# Reading the interface of a minibinder for ribosome-binding factor A

The target is ribosome-binding factor A from Phytoplasma.

Target sequence: MSNLILERMSSIIHRELVSIVNKVIQNSQIGFISITDVKLTKDCSIAKIFYTIIEKKPEILNLAKNTLEKNKKIIRQDLAGKIRKKIRYIPDLIFEYDYELLHGQRIEELLNKLNN

Starting binder sequence: MEFEELLKKYKNKSPEDFIKLVGIAIVIQKIRAKQLGKDTIIIKVALLQRKLLFQEYKEIQAKKKRDEDDEDDIKSIKEALKELIKQLDYILQ

Co-folded model of the target and the binder:
Amino acid sequence: MSNLILERMSSIIHRELVSIVNKVIQNSQIGFISITDVKLTKDCSIAKIFYTIIEKKPEILNLAKNTLEKNKKIIRQDLAGKIRKKIRYIPDLIFEYDYELLHGQRIEELLNKLNN
Amino acid sequence: MEFEELLKKYKNKSPEDFIKLVGIAIVIQKIRAKQLGKDTIIIKVALLQRKLLFQEYKEIQAKKKRDEDDEDDIKSIKEALKELIKQLDYILQ
Repeated sequence: MSNLILERMSSIIHRELVSIVNKVIQNSQIGFISITDVKLTKDCSIAKIFYTIIEKKPEILNLAKNTLEKNKKIIRQDLAGKIRKKIRYIPDLIFEYDYELLHGQRIEELLNKLNN
Repeated sequence: MEFEELLKKYKNKSPEDFIKLVGIAIVIQKIRAKQLGKDTIIIKVALLQRKLLFQEYKEIQAKKKRDEDDEDDIKSIKEALKELIKQLDYILQ
């Protein structure tokens, strides 16, 4: 599958998850979960969903991880309802905390590109 | 007043009115982010995602002829923009 097709599918999944995750996950201790990136495997069988949260204490990070895993099926079902006509196979979701974002240089490079 | 409250009072559902409201929200949120120093990663990510989605929304709306996929994309982008603006309003309080 071409990189352009994978990028479009990742973009579609990303913007649908922005709404779905925070609709399904409503926990005042976690606050908002921000989806920072979506990476599909080449066969589209797995989507890695990278996220961050406002309060980065270890206890809150563990709560967010466990809450996402507990609700993974519901989130995937909602995603399937939104994208089924555009994407033939609905990937399995893997949620990963975005540790690279904490060290910041990838996002600064992207912001610099957009200003040009 | 929060952006969702403005949308609920918004009787004109034209793309031009939505673009104006998003533009106002962007200006307010940029001012608020500057006052806070723009140091948090979640603010930077939300600002980037909002800018990219708003650009895409305007580009699709400017098409002379839109197909069914374009109309689905418009709906999806509009909902994502509303959610990102809500997140930024919450974070920037």

Every structure and outcome here is a computational prediction, and none is a laboratory measurement.

## Helices 3 and 4 and the amino terminus

Trial 1. What does K51Q/D73I do to the starting design, the first parent sequence?

Result: The pair is predicted to weaken binding. In the parent sequence, binder Lys51 on helix 3 lies against target Leu114 and hydrogen-bonds to its backbone, while binder Asp73 on helix 4 forms salt bridges with target Arg8, Arg15 and Lys86. The variant cannot be placed reliably. Losing the acid beside this basic patch is a plausible cause, though either edit could contribute.

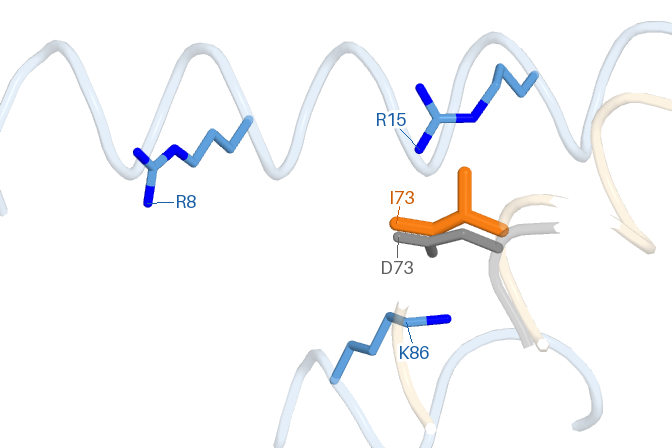
D73I beside target Arg8, Arg15 and Lys86, with the old side chain gray, the new one orange and target residues blue. In every panel, a dashed line is a polar contact in that particular model; some don't hold up in repeat predictions, and the text doesn't count them.

Trial 2. How does D73Y/K86T, with both edits on helix 4, fare?

Result: Predicted binding is much weaker. Tyrosine cannot supply the charge behind binder Asp73's salt bridges, and threonine shortens binder Lys86, which rests against target Phe32. No dependable pose shows what the new side chains do.

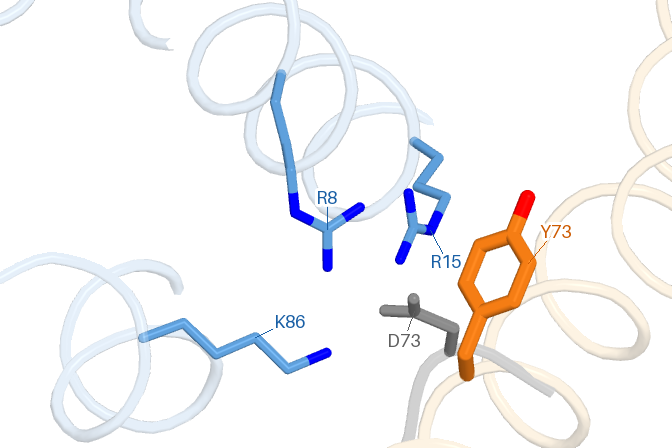
D73Y overlaid on the parent pose, near target Arg8, Arg15 and Lys86.

Trial 3. What happens when Y90W enlarges an aromatic side chain on helix 4?

Result: Binding is predicted to stay about the same, and the edit is not kept. Binder Tyr90 contacts target Phe32 and Ile54. Tryptophan preserves this and also reaches target Gly31, so the hydrophobic patch seems to accept either ring.

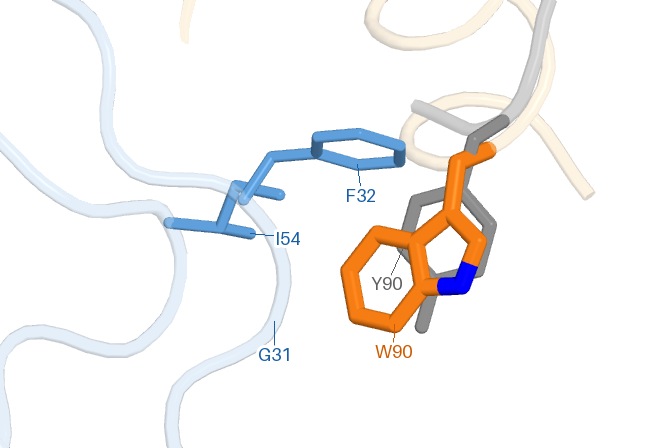
Y90W with target Gly31, Phe32 and Ile54.

Trial 4. What is the effect of M1N, at the binder's amino terminus?

Result: Predicted binding is essentially unchanged, and the parent sequence stays. Neither methionine nor asparagine makes lasting contact with the target from this loop, which probably explains the indifference.

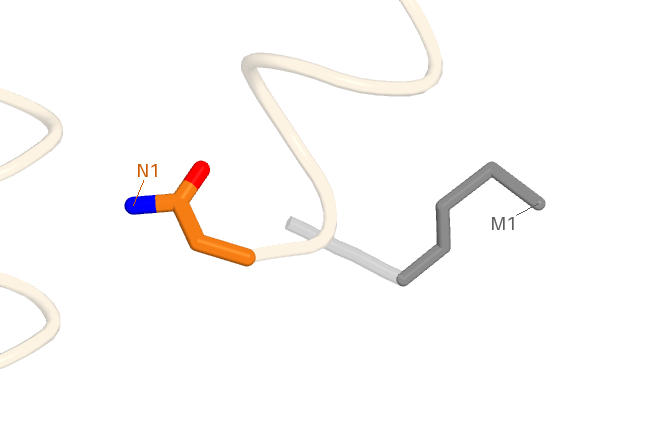
M1N with the old binder overlaid on the new pose and no target residue close enough to draw.

## Along the binding faces of the helices

Trial 5. How does the design respond to I77K on helix 4?

Result: The edit is predicted to weaken binding greatly. Binder Ile77 lies against target Arg15, whereas the lysine variant has no reliable placement. A positive charge here would probably be repelled by that arginine and by nearby target Lys86.

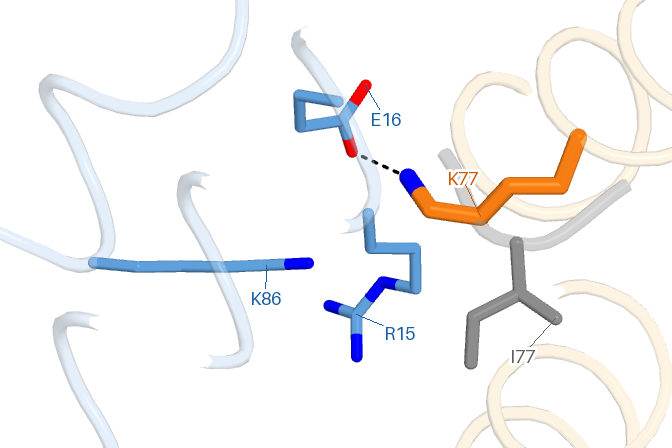
I77K with target Arg15, Glu16 and Lys86.

Trial 6. What comes of V45E/D72F, one edit on each of helices 3 and 4?

Result: A large loss of binding is predicted. Binder Val45 sits against target Thr36 and Ile107, and binder Asp72 forms a salt bridge with target Lys85. The variant's pose is uncertain. It may suffer from burying a charge at position 45, from removing one at position 72, or from both.

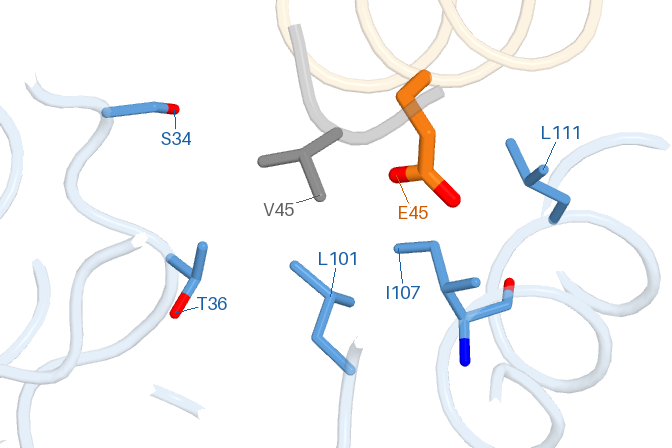
V45E overlaid on the parent pose, among target Ser34, Thr36, Leu101, Ile107 and Leu111.

Trial 7. What does I42Y do on helix 3?

Result: Predicted binding holds about level, so the edit is left behind. Binder Ile42 touches target Ser34, Thr52, Ile53 and Ile54, of which tyrosine retains Thr52 and Ile54. Elsewhere, binder Leu47 meets target Leu111 and binder Glu56 meets target Arg15, while binder Ser76 loses its hydrogen bond to that arginine. These shifts may cancel out.

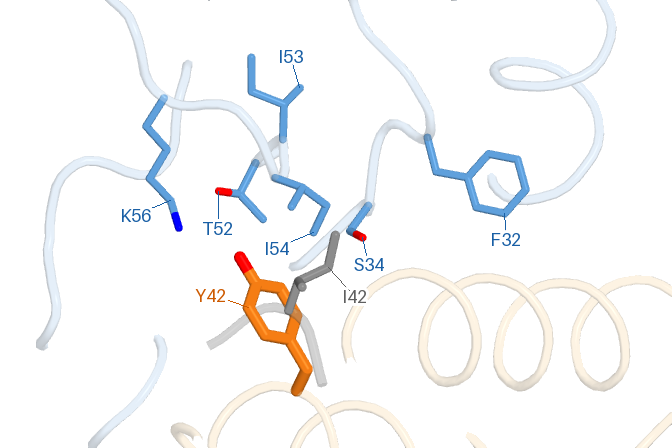
I42Y with target Phe32, Ser34, Thr52, Ile53, Ile54 and Lys56.

Trial 8. How does V45Q, a neutral polar replacement on helix 3, compare with the parent sequence?

Result: It is predicted to weaken binding sharply. The fit of binder Val45 against target Thr36 and Ile107 gives way to an uncertain pose. Since glutamine is uncharged, the likelier problem is the length and polarity it shares with the glutamate of trial 6.

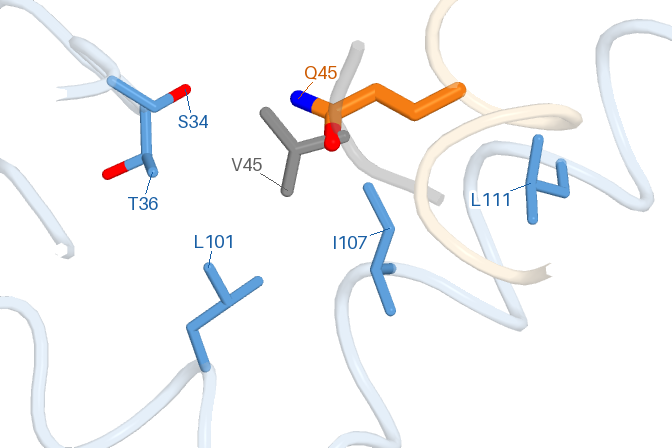
V45Q overlaid on the parent pose, among target Ser34, Thr36, Leu101, Ile107 and Leu111.

Trial 9. What does D73Y do on its own?

Result: Binding is predicted to weaken. Tyrosine cannot reproduce the salt bridges to target Arg8, Arg15 and Lys86, and no trustworthy pose emerges. Every replacement tried for binder Asp73 is consistent with a need for negative charge. The loss is smaller than in trial 2, suggesting that K86T adds harm there.

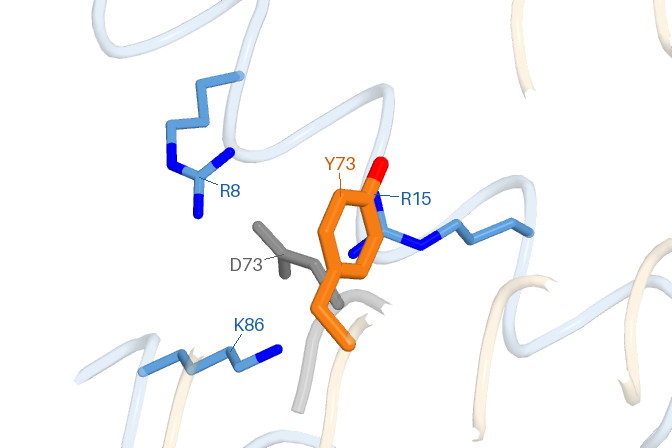
D73Y overlaid on the parent pose, beside target Arg8, Arg15 and Lys86.

Trial 10. What follows from L48F/Y90K, on helices 3 and 4?

Result: Together they are predicted to weaken binding. Binder Leu48 nestles among target Ile107, Leu110 and Leu114, and binder Tyr90 covers target Phe32 and Ile54. Phenylalanine may crowd the first site, or lysine may be a poor substitute for a ring at the second. The variant lacks a reliable pose, and neither edit is tested alone.

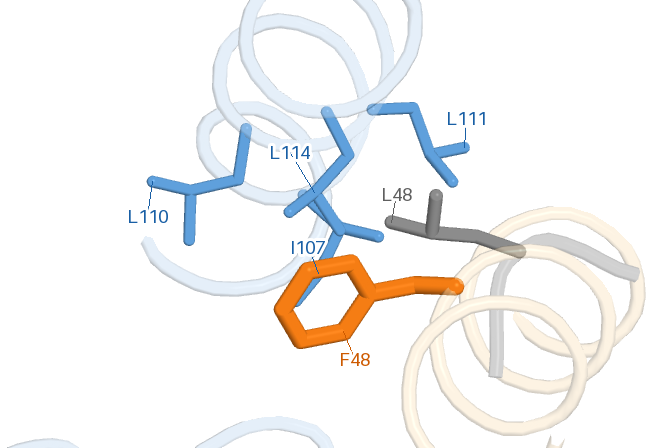
L48F with target Ile107, Leu110, Leu111 and Leu114.

Trial 11. What if E79K reverses a charge on helix 4?

Result: Weaker binding is predicted. Binder Glu79 only grazes target Ser19, so its contacts do not explain the loss or the variant's uncertain placement. One possibility is that lysine is unwelcome near target Lys82.

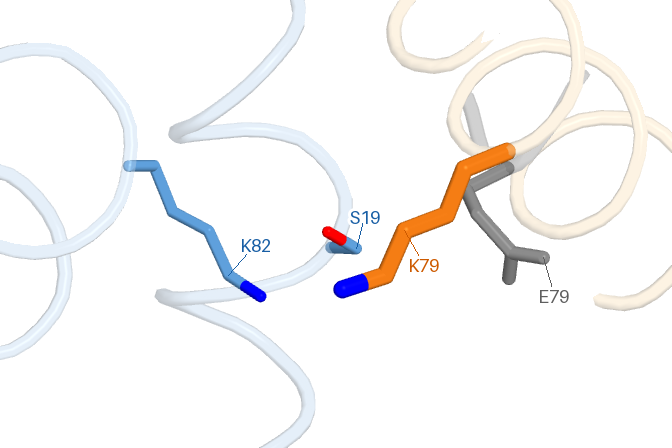
E79K with target Ser19 and Lys82.

Trial 12. How does L53E, which adds an acid to helix 3, turn out?

Result: The edit is predicted to weaken binding severely. Binder Leu53 leans on target Arg15. Glutamate could in principle pair with arginine, yet the variant finds no convincing pose. Together with I77K, this suggests that the arginine favors nonpolar neighbors at these positions, perhaps to shield the hydrocarbon part of its side chain.

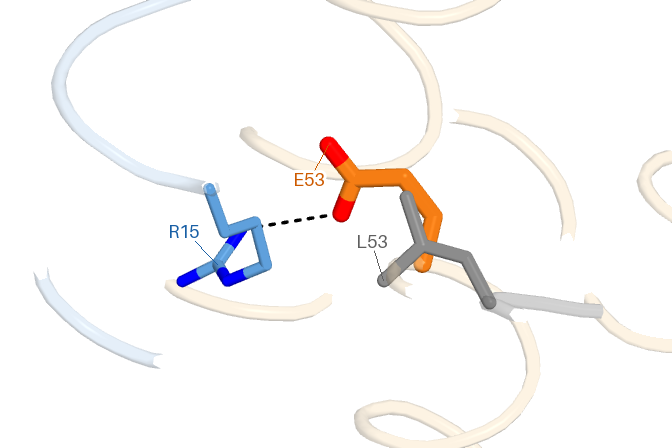
L53E beside target Arg15.

## Helix 3 and its margins

Trial 13. What changes with I41T, a smaller and more polar side chain?

Result: Little changes in predicted binding, and the starting design remains the parent sequence. Threonine touches target Leu101, as isoleucine does. Binder Glu83 gains contact with target Ser19 and binder Gln87 hydrogen-bonds to target Ser34, while binder Leu48 loses target Leu110. Position 41 seems to tolerate some polarity.

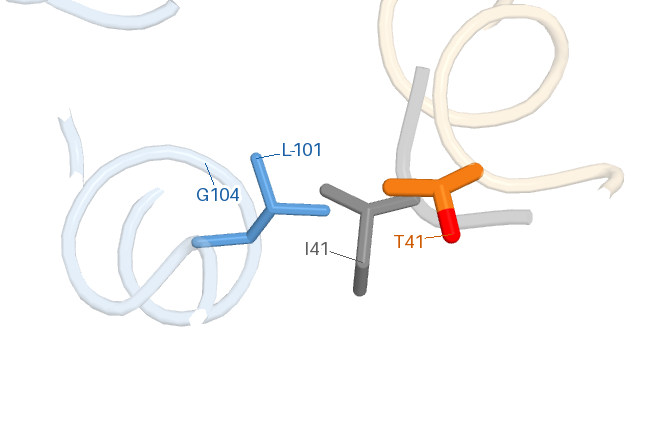
I41T with target Leu101 and Gly104.

Trial 14. What happens when E56Q swaps an acid for its amide?

Result: The edit is predicted to strengthen binding greatly, and it enters the parent sequence. Binder Glu56 only brushes target Arg15, but Gln56 rests against it and hydrogen-bonds to both it and target Ser11. Binder Glu59 also gains a salt bridge with target Arg8. Hydrogen bonds from binder Gln49 to the target Ile35 backbone and from binder Ser76 to target Arg15 are lost. An amide can both donate and accept hydrogen bonds, which may suit this spot better than a charge does.

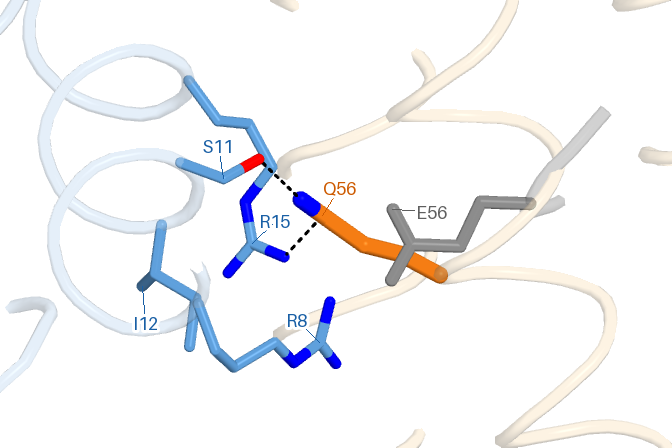
E56Q with target Arg8, Ser11, Ile12 and Arg15.

Trial 15. With E56Q in place, what does F54Q do?

Result: Predicted binding becomes much stronger, and this edit is also carried forward. Neither Phe54 nor Gln54 of the binder has a steady target partner. Relative to the parent sequence, binder Ile41 picks up target Leu101, binder Ile42 trades target Ser34 for Phe32 and Ile54, and binder Asp39 loses a salt bridge with target Lys56. The edit may alter how the helix settles, but no direct contact explains the gain.

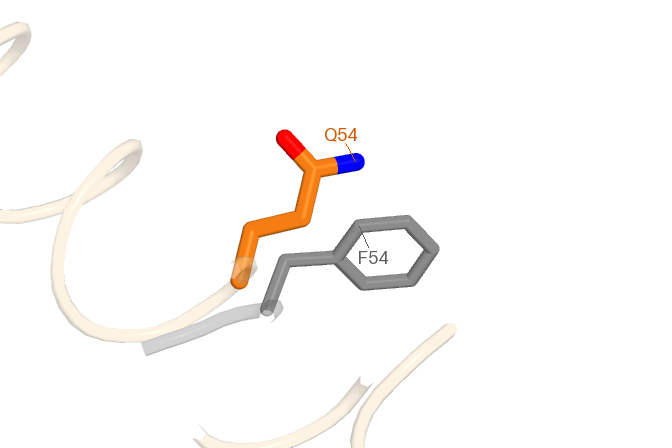
F54Q, with no target residue close enough to draw.

Trial 16. How does A46I/Q55K affect the parent sequence carrying F54Q/E56Q?

Result: The pair is predicted to strengthen binding and is kept. Neither position contacts the target consistently, before or after. The new interaction lies elsewhere, a hydrogen bond from binder Lys51 to target Asn115. The benefit appears indirect and cannot be assigned to either edit alone.

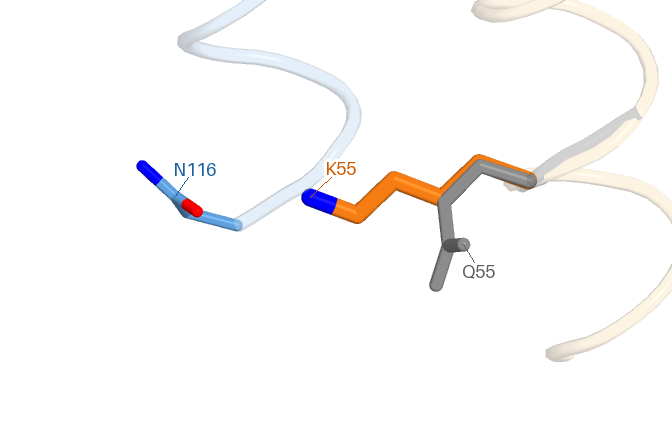
Q55K near target Asn116.

## The whole interface

The best design carries A46I/F54Q/Q55K/E56Q and is predicted to bind much more strongly than the starting design.

Final binder sequence: MEFEELLKKYKNKSPEDFIKLVGIAIVIQKIRAKQLGKDTIIIKVILLQRKLLQKQYKEIQAKKKRDEDDEDDIKSIKEALKELIKQLDYILQ

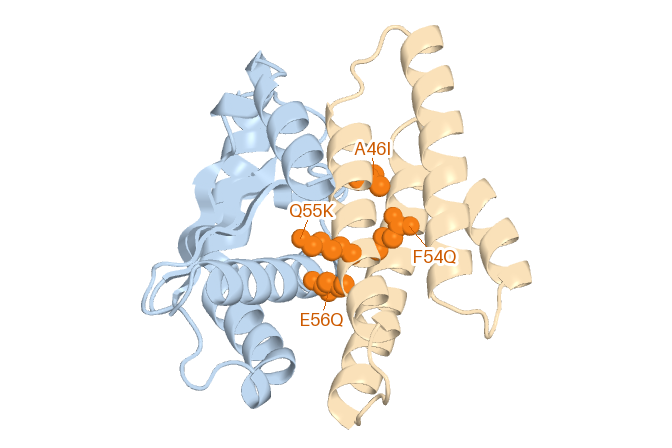
The final complex, with the target pale blue, the binder pale orange and side chains that differ from the start as orange spheres.

What does this target want from a binder?

Around target Arg15, the predictions favor a precise mix of binder side chains: nonpolar Leu53 and Ile77, acidic Asp73, which also pairs with target Lys86, and neutral Gln56, which also bonds to target Ser11. An acid is not favored everywhere near this arginine, since glutamate ranks far below leucine at position 53 and glutamine at position 56.

Elsewhere, the predictions favor compact, nonpolar binder Val45 against target Ser34 and Thr36. Binder Leu48 supplies aliphatic packing on target Ile107 and Leu110, and either tyrosine or tryptophan at position 90 covers target Phe32 and Ile54, though the evidence that these positions matter comes from a paired edit. Binder positions 41 and 42 tolerate threonine and tyrosine, respectively. Outside the direct contacts, Gln54 and the Ile46/Lys55 pair are favored.

The predictions argue against removing the binder's acid at position 73, placing a long polar side chain at 45, putting glutamate at 53, or introducing lysine at 77 or 79.